The target is a PRC-barrel domain-containing protein from Thermofilum.

Target sequence: MEITASSVIGKPVYDASAVKVGEVKDLVLNPSTGEAFLVIQSRESEKRVPIAQAVIGEIVLLSEHSSRSCPNCGFGRVPADANYCPRCGHPLTHPLQVGQG

Starting binder: GKTRYIRRKIEKIEEFPKEFKRIEKEIKKAKKEDPNINLILIFEIKENKKSKNYRVSFLFAISDLAEEYGFNKVSFIMERKGKYIIIEARLQ

Computed backbone of the complex, before any changes:
């Protein structure tokens, strides 16, 4: 779906535990990389979150983990540590975690 | 346009794929009956440490599905109620 700055500014932002962490203050773009970031204002601070790490609707929901693609259905937002694809249920193998460096 | 409510409860992370399949069937049926239908999907999801990442992932999947079936807007409302996270997804 298409996202504009005017469509997201002011939306409340929640973490994955449903705790409100702030509101969208701005949408910024790094013209060198093409990466878009949400600028999130809380009472104490301002932070930038890559827009790819957010589900945007009436609220903004932040993802806490990197994602991977499901080899069976192609869904690209599977949690990296998931044992199953949440879309299709295909069992997933993790990258080796012992000795990870 | 008309609005249909679909309410699902998810107690374990293993249930997310079957709930996704059920929602896809419901969306397909609803759109076939009324191409201009609005859907309000209410998910009651039991909270635990592992489920929060699946919750977010699932919402991305629902957003993809809404686009696939021609909805123009998807919005989410989320609140905590005890051991549950209640998510209302409005597909319009």
């Amino acid at each position: 779906m298409e996202i504009t700055a005017s469509s997201v500014i002011g939306k409340p932002v929640y973490d994955a535990s449903a705790v409100k962490v702030g509101e969208v203050k701005d949408l910024v773009l790094n013209p060198s990389t093409g990466e878009a970031f949400l600028v999130i204002q809380s009472r104490e601070s301002e932070k930038r979150v890559p827009i790819a790490q957010a589900v945007i609707g009436e609220i903004v929901l932040l993802s806490e983990h990197s994602s991977r693609s499901c080899p069976n259905c192609g869904f690209g937002r599977v949690p990296a540590d998931a044992n199953y694809c949440p879309r299709c249920g295909h069992p997933l193998t993790h990258p080796l975690q012992v000795g990870q460096g | 346009g008309k609005t249909r409510y679909i309410r699902r409860k998810i107690e374990k992370i293993e249930e997310f794929p079957k709930e996704f399949k059920r929602i896809e069937k419901e969306i397909k049926k609803a759109k076939k009956e009324d191409p201009n239908i609005n859907l309000i999907l209410i998910f009651e999801i039991k909270e635990n440490k592992k489920s929060k990442n699946y919750r977010v992932s699932f919402l991305f999947a629902i957003s993809d599905l809404a686009e696939e079936y021609g909805f123009n807007k998807v919005s989410f409302i989320m609140e905590r109620k005890g051991k549950y996270i209640i998510i209302e997804a409005r597909l319009q």

None of these binders was made or tested, so every structure and binding effect here is a computed prediction.

## Phe20Tyr and Val74Phe

In the starting binder, Phe20 on the first helix rests against target Arg87, and Val74 on the third strand touches target Met1. Is a variant with Phe20Tyr and Val74Phe predicted to outperform it?

Yes, by a wide margin, and it becomes the current lead. Both residues keep their partners, while the backbones of binder Ile13 and Glu14 gain hydrogen bonds to target Tyr84. The larger phenylalanine may cover the greasy methionine better, though either mutation could be responsible.

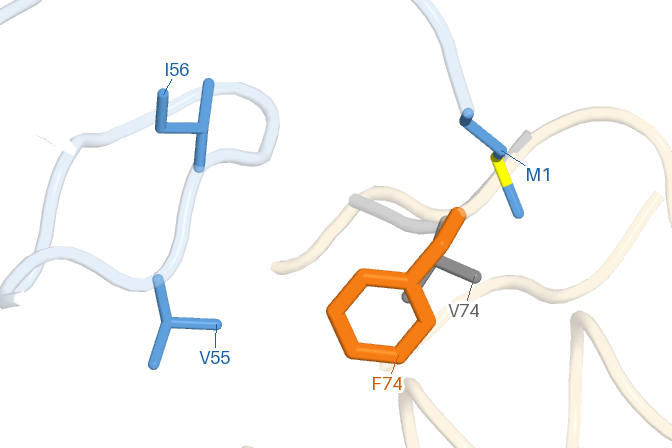
Val74Phe near target Met1, Val55 and Ile56, with the old side chain gray, the new one orange and target residues blue. Here and below, any dashes link polar atoms that lie close in one sampled model; the text follows the consensus of the predictions, so the two can differ.

## Phe74Asp and Arg80Trp

The binder's Phe74 now lies against target Met1, and its Arg80 hydrogen-bonds to the backbone of target Ser17. How do Phe74Asp and Arg80Trp rate for predicted binding?

Very harmful, most likely. The variant has no reliable bound structure. Aspartate is a poor companion for methionine, and tryptophan probably cannot reproduce arginine's flexible reach to the backbone.

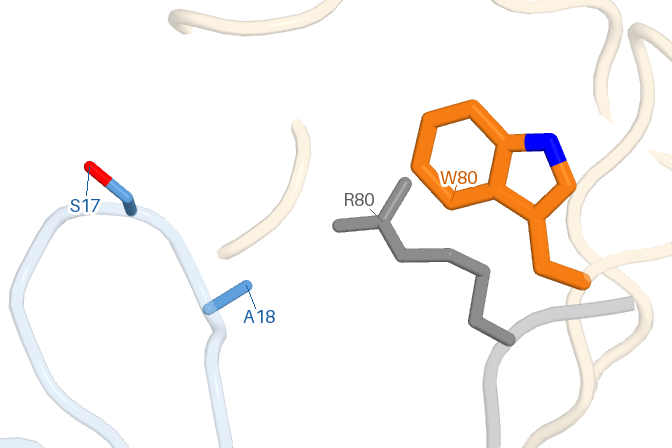
Arg80Trp near target Ser17 and Ala18.

## Asn53Val and Leu59Tyr

On the binder's second helix, Asn53 touches target Pro79 and Leu59 touches target Val55. With Asn53Val and Leu59Tyr, is affinity expected to rise or fall?

It falls steeply in the prediction, and the binder cannot be placed with confidence. Valine removes a polar group and is less comfortable in a helix, while tyrosine may be too big for the leucine's spot.

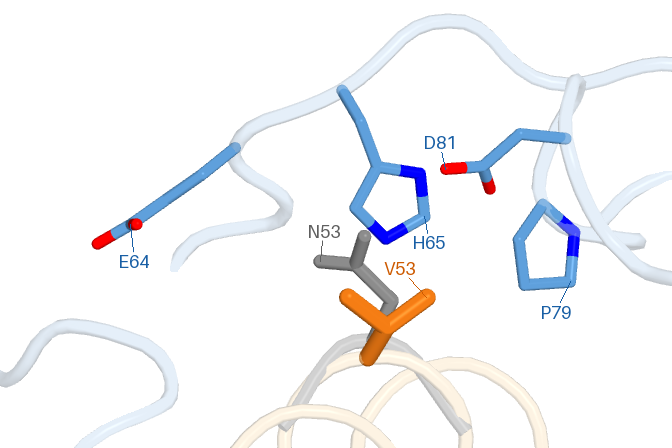
Asn53Val near target Glu64, His65, Pro79 and Asp81.

## Asn53Asp and Phe74Ile

Here Asn53Asp changes the binder residue beside target Pro79, and Phe74Ile the one on target Met1. Does the pair weaken the modelled interaction?

Yes, severely. Binder Asp53 hydrogen-bonds to target His65, but its negative charge sits close to target Glu64 and Asp81, making repulsion a likely cause. Ile74 still reaches the methionine, while binder Leu59 loses touch with target Val55.

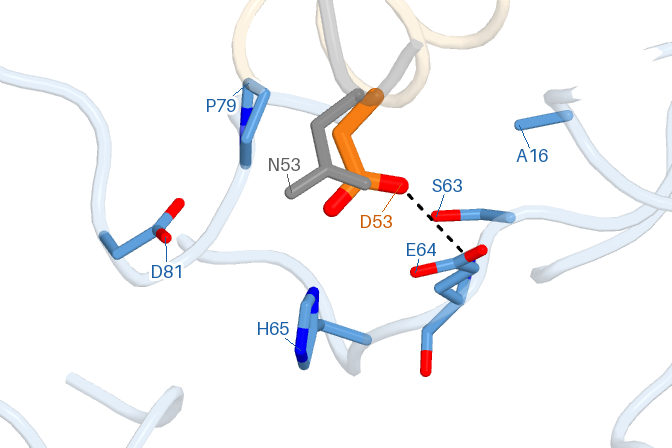
Asn53Asp near target Glu64, His65, Pro79 and Asp81.

## Phe16Thr and Val56Ile

Binder Phe16 leans on target Pro86, and binder Val56 nestles among target Ala16, Leu61 and Ser63. Would Phe16Thr with Val56Ile beat the current lead in predicted binding?

No, it falls far short, and no dependable complex emerges. Even one extra carbon may crowd the valine's niche, although losing the ring against the proline could matter too.

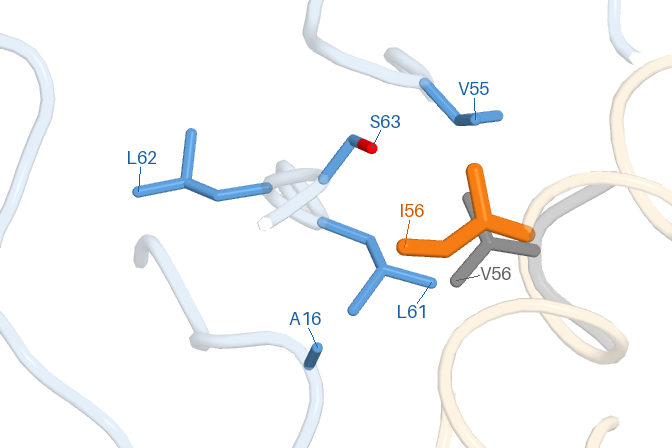
Val56Ile near target Ala16, Leu61 and Ser63.

## Tyr54Phe and Ser75Ala

The binder's Tyr54 touches target Ala82, Tyr84 and Pro86 and hydrogen-bonds to the backbone of target Asn83. Its Ser75 meets target Glu58. What is the predicted verdict on Tyr54Phe and Ser75Ala, each of which removes a hydroxyl?

They are probably harmful. Binder Phe54 sits against target Pro79, Ala82 and Pro86, and binder Ala75 keeps its neighbor. The bond to Asn83 is gone, however, which suggests the tyrosine's hydroxyl helps anchor this loop.

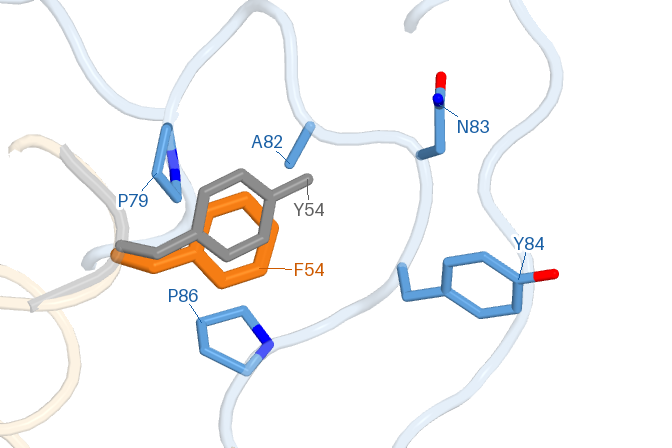
Tyr54Phe near target Ala82, Asn83, Tyr84 and Pro86.

## Tyr20His and Met78Lys

Binder Tyr20 lies along target Arg87, while binder Met78 fits among target Tyr14, Ala18, Ile59 and Leu61. Do Tyr20His and Met78Lys gain or lose computed affinity?

They lose a great deal, leaving the binding arrangement uncertain. Lysine is about as long as methionine, but burying its charge in that hydrophobic patch would be costly. Histidine also offers the arginine a smaller ring.

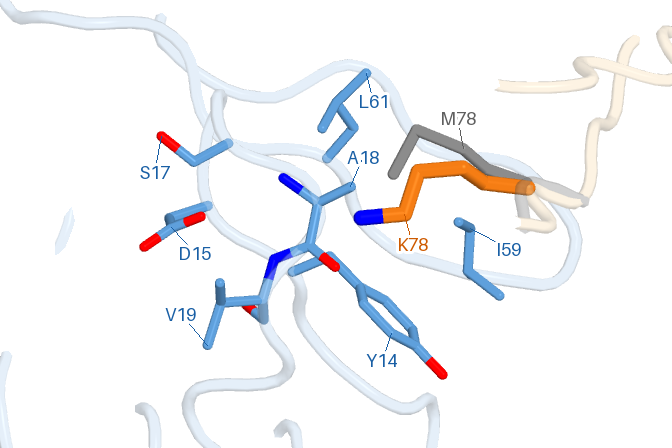
Met78Lys, laid onto the earlier design's pose, near target Tyr14, Ala18, Ile59 and Leu61.

## Lys52Trp and Ser75Asn

The binder's Lys52 touches target Ala16 and forms a salt bridge with target Glu64, and its Ser75 rests on target Glu58. Are Lys52Trp and Ser75Asn predicted to loosen the interaction?

No, it tightens in the model, and this variant becomes the current lead. Trp52 gives up the salt bridge and lies against target Ala16 and Ser17. Asn75 reaches target Gly57 and hydrogen-bonds to the Glu58 backbone. Exposed salt bridges are often worth little, so a broad ring covering the loop may be a good trade.

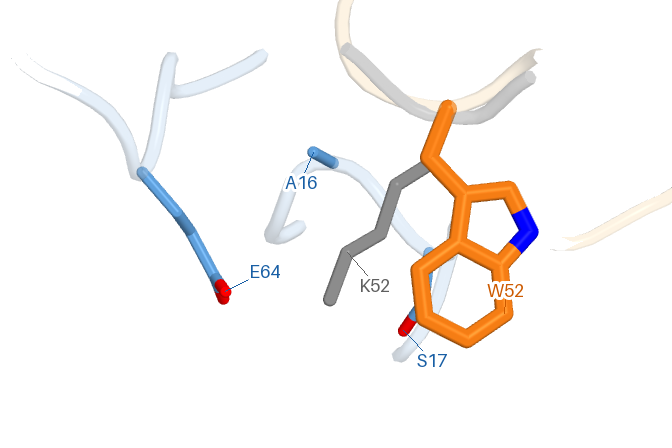
Lys52Trp near target Ala16, Ser17 and Glu64.

## Val56Tyr and Ile77Val

Binder Val56 still sits among target Ala16, Leu61 and Ser63, and binder Ile77 touches target Glu58. Can we expect Val56Tyr with Ile77Val to outperform the current lead?

No, it is predicted to do far worse, with no credible docking. Tyrosine is much larger than valine, so crowding seems a likelier cause than the small trim at position 77.

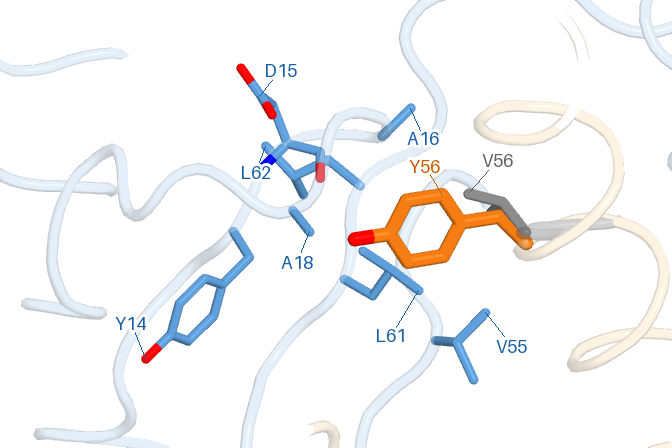
Val56Tyr, laid onto the earlier design's pose, near target Ala16, Val55 and Leu61.

## Phe16Tyr and Asn75Ser

In the current lead, Phe16 only grazes target Pro86, while Asn75 touches target Gly57 and bonds to the Glu58 backbone. How should we rate Phe16Tyr and Asn75Ser?

Most likely neutral for predicted binding, so the lead stays. Tyr16 settles against the proline, while Ser75 loses the hydrogen bond and makes only faint contact. The effects may cancel, or Trp52 may have supplied most of the earlier gain.

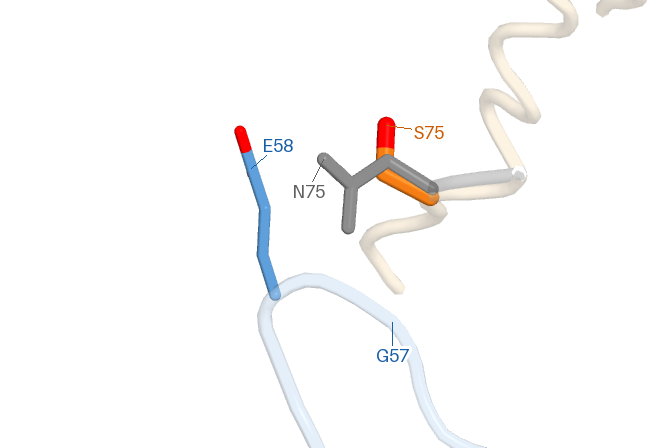
Asn75Ser near target Gly57 and Glu58.

## Ala61Tyr and Phe76Gln

Binder Ala61 touches target Phe75 and Arg87. Binder Phe76 spreads across target Val55, Ile56, Gly57, Ile59 and Leu61, and pairs backbone to backbone with target Glu58. Which way do Ala61Tyr and Phe76Gln move predicted affinity?

It goes down. Tyr61 keeps the alanine's partners, but nearby contacts shuffle, and binder Tyr54 loses its bond to target Asn83. Gln76 adds hydrogen bonds to the backbone of target Val55 and Ile59 while giving up packing on Ile56, Ile59 and Leu61. Those bonds may not repay the lost hydrophobic cover.

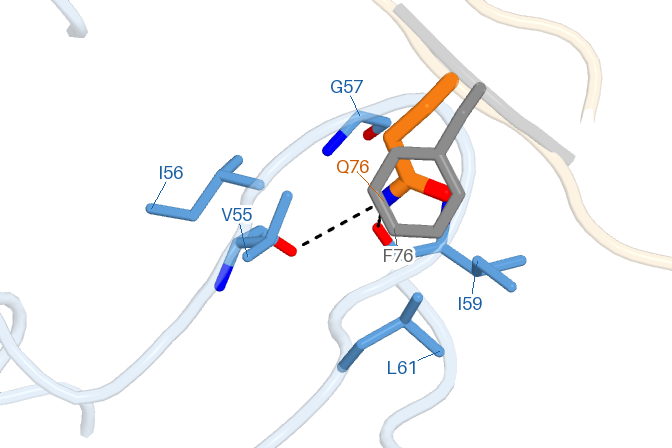
Phe76Gln near target Val55, Ile56, Gly57, Ile59 and Leu61.

## Val56Asp and Asp64Arg

This variant puts Val56Asp in the niche formed by target Ala16, Leu61 and Ser63, and adds Asp64Arg where the binder just brushes target Phe75. Does the computed interaction weaken?

Yes, sharply, and no well-defined complex is found. Aspartate is close to valine in size, so the likelier problem is a charge shut away from water. The arginine's share is unknown.

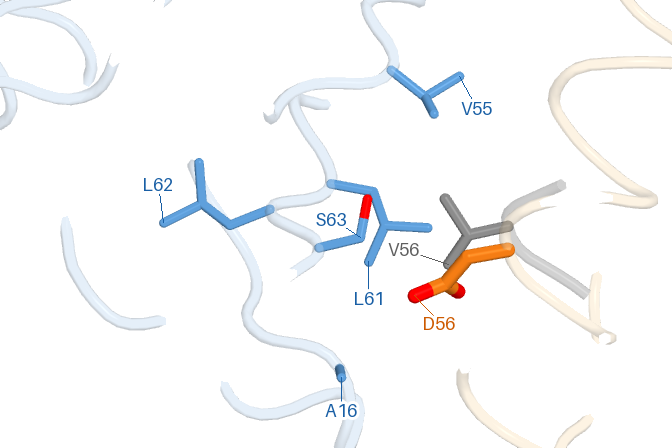
Val56Asp near target Ala16, Leu61 and Ser63.

## Asn53His and Met78Val

The binder's Asn53 touches target Pro79, and its Met78 spans target Tyr14, Ala18, Ile59 and Leu61. Is a variant with Asn53His and Met78Val a better binder in the model?

No, it is predicted to be much weaker. His53 gains hydrogen bonds to target His65 and Asp81, but Val78 reaches only target Ile59. Being hydrophobic is apparently not enough at position 78, where the side chain also seems to need length.

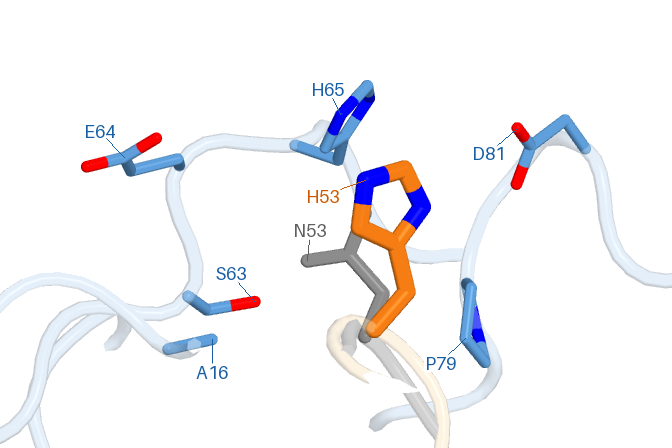
Asn53His near target His65, Pro79 and Asp81.

## Phe74Val and Asn75Thr

Binder Phe74 covers target Met1, and neighboring Asn75 contacts target Gly57 and the Glu58 backbone. How do Phe74Val and Asn75Thr rate?

Strongly harmful, by prediction, with no trustworthy bound structure. Returning to valine may undo the first variant's gain. Since the starting binder did dock with valine here, threonine or the other changes since then may also play a part.

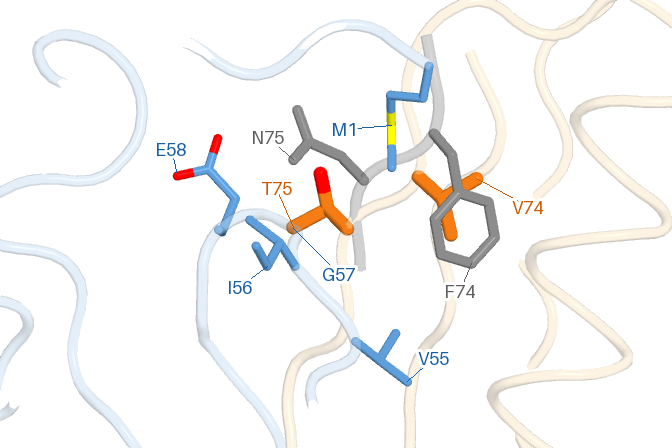
Phe74Val and Asn75Thr near target Met1, Gly57 and Glu58.

## Ala61Glu and Phe74Leu

The binder's Ala61 sits against target Phe75 and Arg87, and its Phe74 against target Met1. Does modelled affinity grow or shrink with Ala61Glu and Phe74Leu?

It shrinks drastically, and the binder's position becomes uncertain. Glutamate could in principle pair with the arginine, but would also bring a charge beside the target's phenylalanine. Every replacement of binder Phe74 so far has fared badly, though always alongside another mutation.

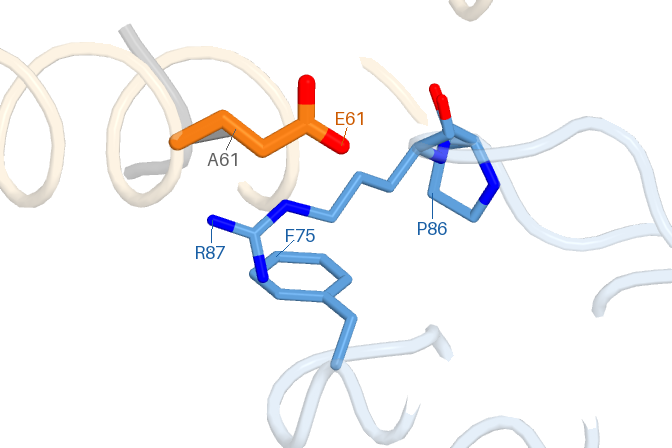
Ala61Glu near target Phe75, Pro86 and Arg87.

## Trp52Val and Ser57Met

Binder Trp52 covers target Ala16 and Ser17. Binder Ser57 hydrogen-bonds to the backbone of target Arg77, beside Pro79 and Pro86. Should Trp52Val and Ser57Met weaken predicted binding?

Yes, greatly, and the model settles on no convincing complex. Methionine cannot donate the serine's hydrogen bond and may not fit between the prolines, while valine offers much less surface than tryptophan.

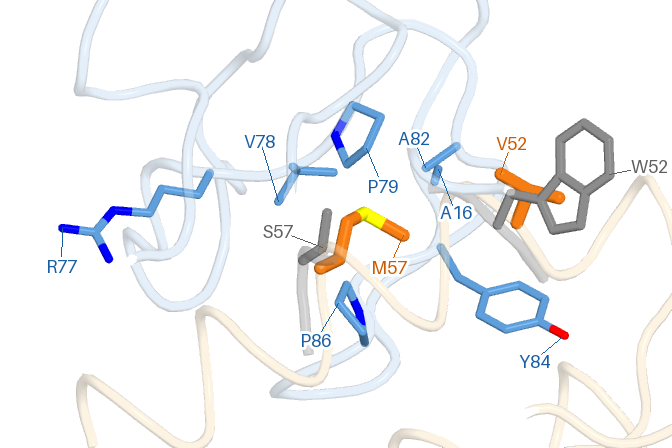
Ser57Met and Trp52Val near target Ala16, Arg77, Pro79 and Pro86.

## Phe16Lys and Phe76Tyr

Binder Phe16 lightly touches target Pro86, and binder Phe76 covers the patch around target Val55, Ile59 and Leu61. Do Phe16Lys and Phe76Tyr outdo the current lead in predicted binding?

No, they underperform. Tyr76 keeps the ring's contacts and adds hydrogen bonds to the backbone of target Val55 and Ile59. Lys16, however, finds no lasting partner, binder Pro17 and Tyr54 leave target Pro86, and binder Arg55 loses its bond to target Ala16. These losses may outweigh the gains, or the partly buried hydroxyl may carry its own cost.

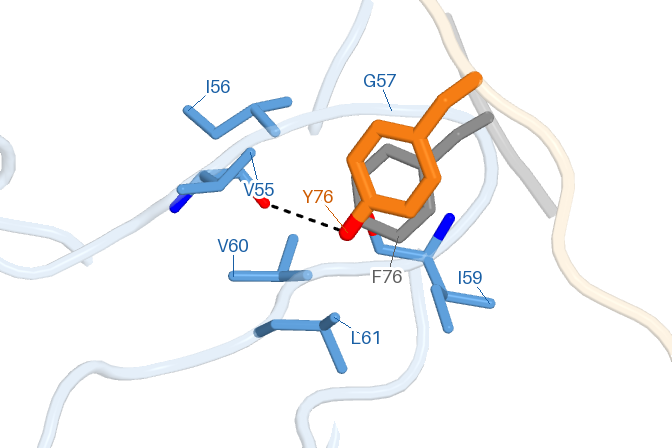
Phe76Tyr near target Val55, Ile59 and Leu61.

## Lys25Arg and Phe60Gln

Binder Lys25 has no stable contact with the target, while binder Phe60 touches target Gln53, Ala54, Val55, Phe75 and Arg77. What rating do Lys25Arg and Phe60Gln earn?

Beneficial, most likely, and the variant becomes the current lead on predicted binding. Gln60 keeps Val55 and Arg77 and hydrogen-bonds to the arginine. Binder Asn53, Val56 and Glu67 also gain contacts with target Glu64, Leu62 and Met1, respectively. Arg25 still has no steady partner, so the likelier explanation is that a slimmer, polar residue at 60 lets the helix seat better.

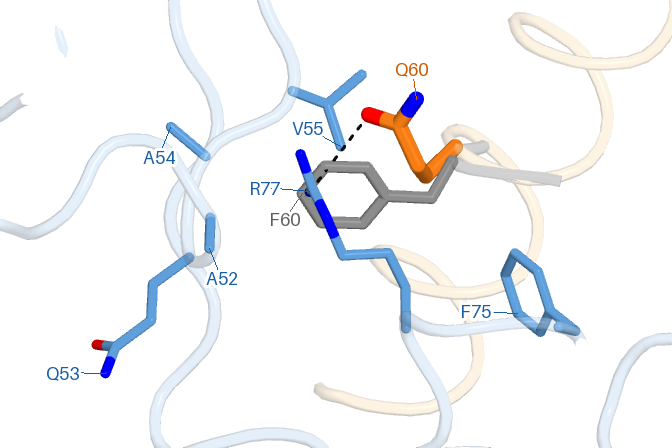
Phe60Gln near target Val55, Phe75 and Arg77.

## Tyr20Asp and Tyr54Phe

The binder's Tyr20 rests on target Arg87, and its Tyr54 touches target Ala82 and Pro86 while bonding to the Asn83 backbone. Do Tyr20Asp and Tyr54Phe raise or lower expected affinity?

They lower the predicted affinity steeply, and no reliable complex results. Tyr54Phe was part of a milder loss earlier, so Asp20 probably adds damage. The arginine seems to prefer a broad ring to a short opposite charge here.

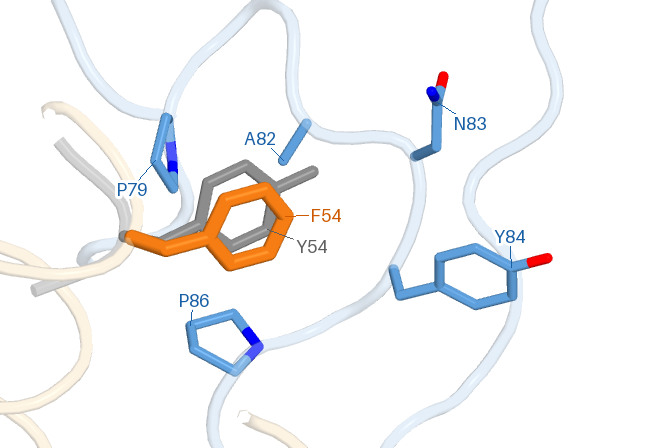
Tyr54Phe near target Ala82, Asn83 and Pro86.

## What this target wants

The best design carries Phe20Tyr, Lys25Arg, Lys52Trp, Phe60Gln, Val74Phe and Ser75Asn. It has a confidently modelled interface and is predicted to bind far better than the starting binder.

Final binder: GKTRYIRRKIEKIEEFPKEYKRIEREIKKAKKEDPNINLILIFEIKENKKSWNYRVSFLQAISDLAEEYGFNKFNFIMERKGKYIIIEARLQ

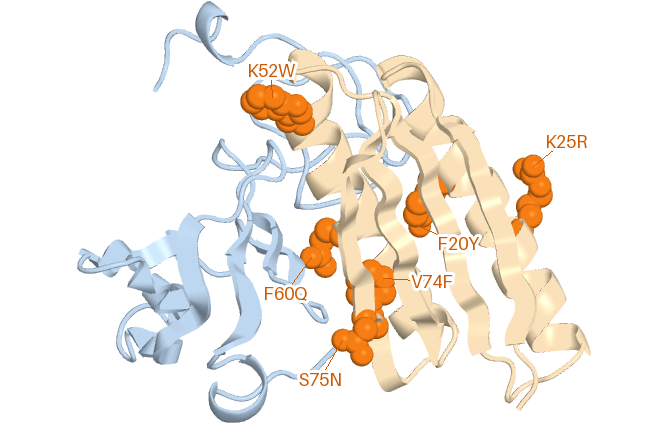
The final complex, with the target pale blue, the binder pale orange and side chains that differ from the start as orange spheres.

Because mutations came in pairs, the preferences at single positions are inferences. On the binder's third strand, the predictions favor hydrophobic cover: phenylalanine at 74 against target Met1, phenylalanine at 76 over target Val55, Ile59 and Leu61, and a long, uncharged methionine at 78. Position 75 appears to accept asparagine or serine, and Arg80 reaches the target backbone.

On the second helix, they favor tryptophan at 52, a compact valine at 56 and a small alanine at 61. Around these sit hydrogen-bonding residues: Asn53 to target Glu64, Tyr54 to the backbone of target Asn83, and Ser57 and Gln60 to target Arg77. On the first helix, they favor aromatic rings at 16 and 20, facing target Pro86 and Arg87.

The predictions discourage charge at binder positions 56, 74 and 78, an acid at 20 or 53, extra bulk at 56 or 57, and smaller side chains at 74 or 78. They also caution against giving up hydrophobic packing at 76 or 78, even when the variant gains hydrogen bonds.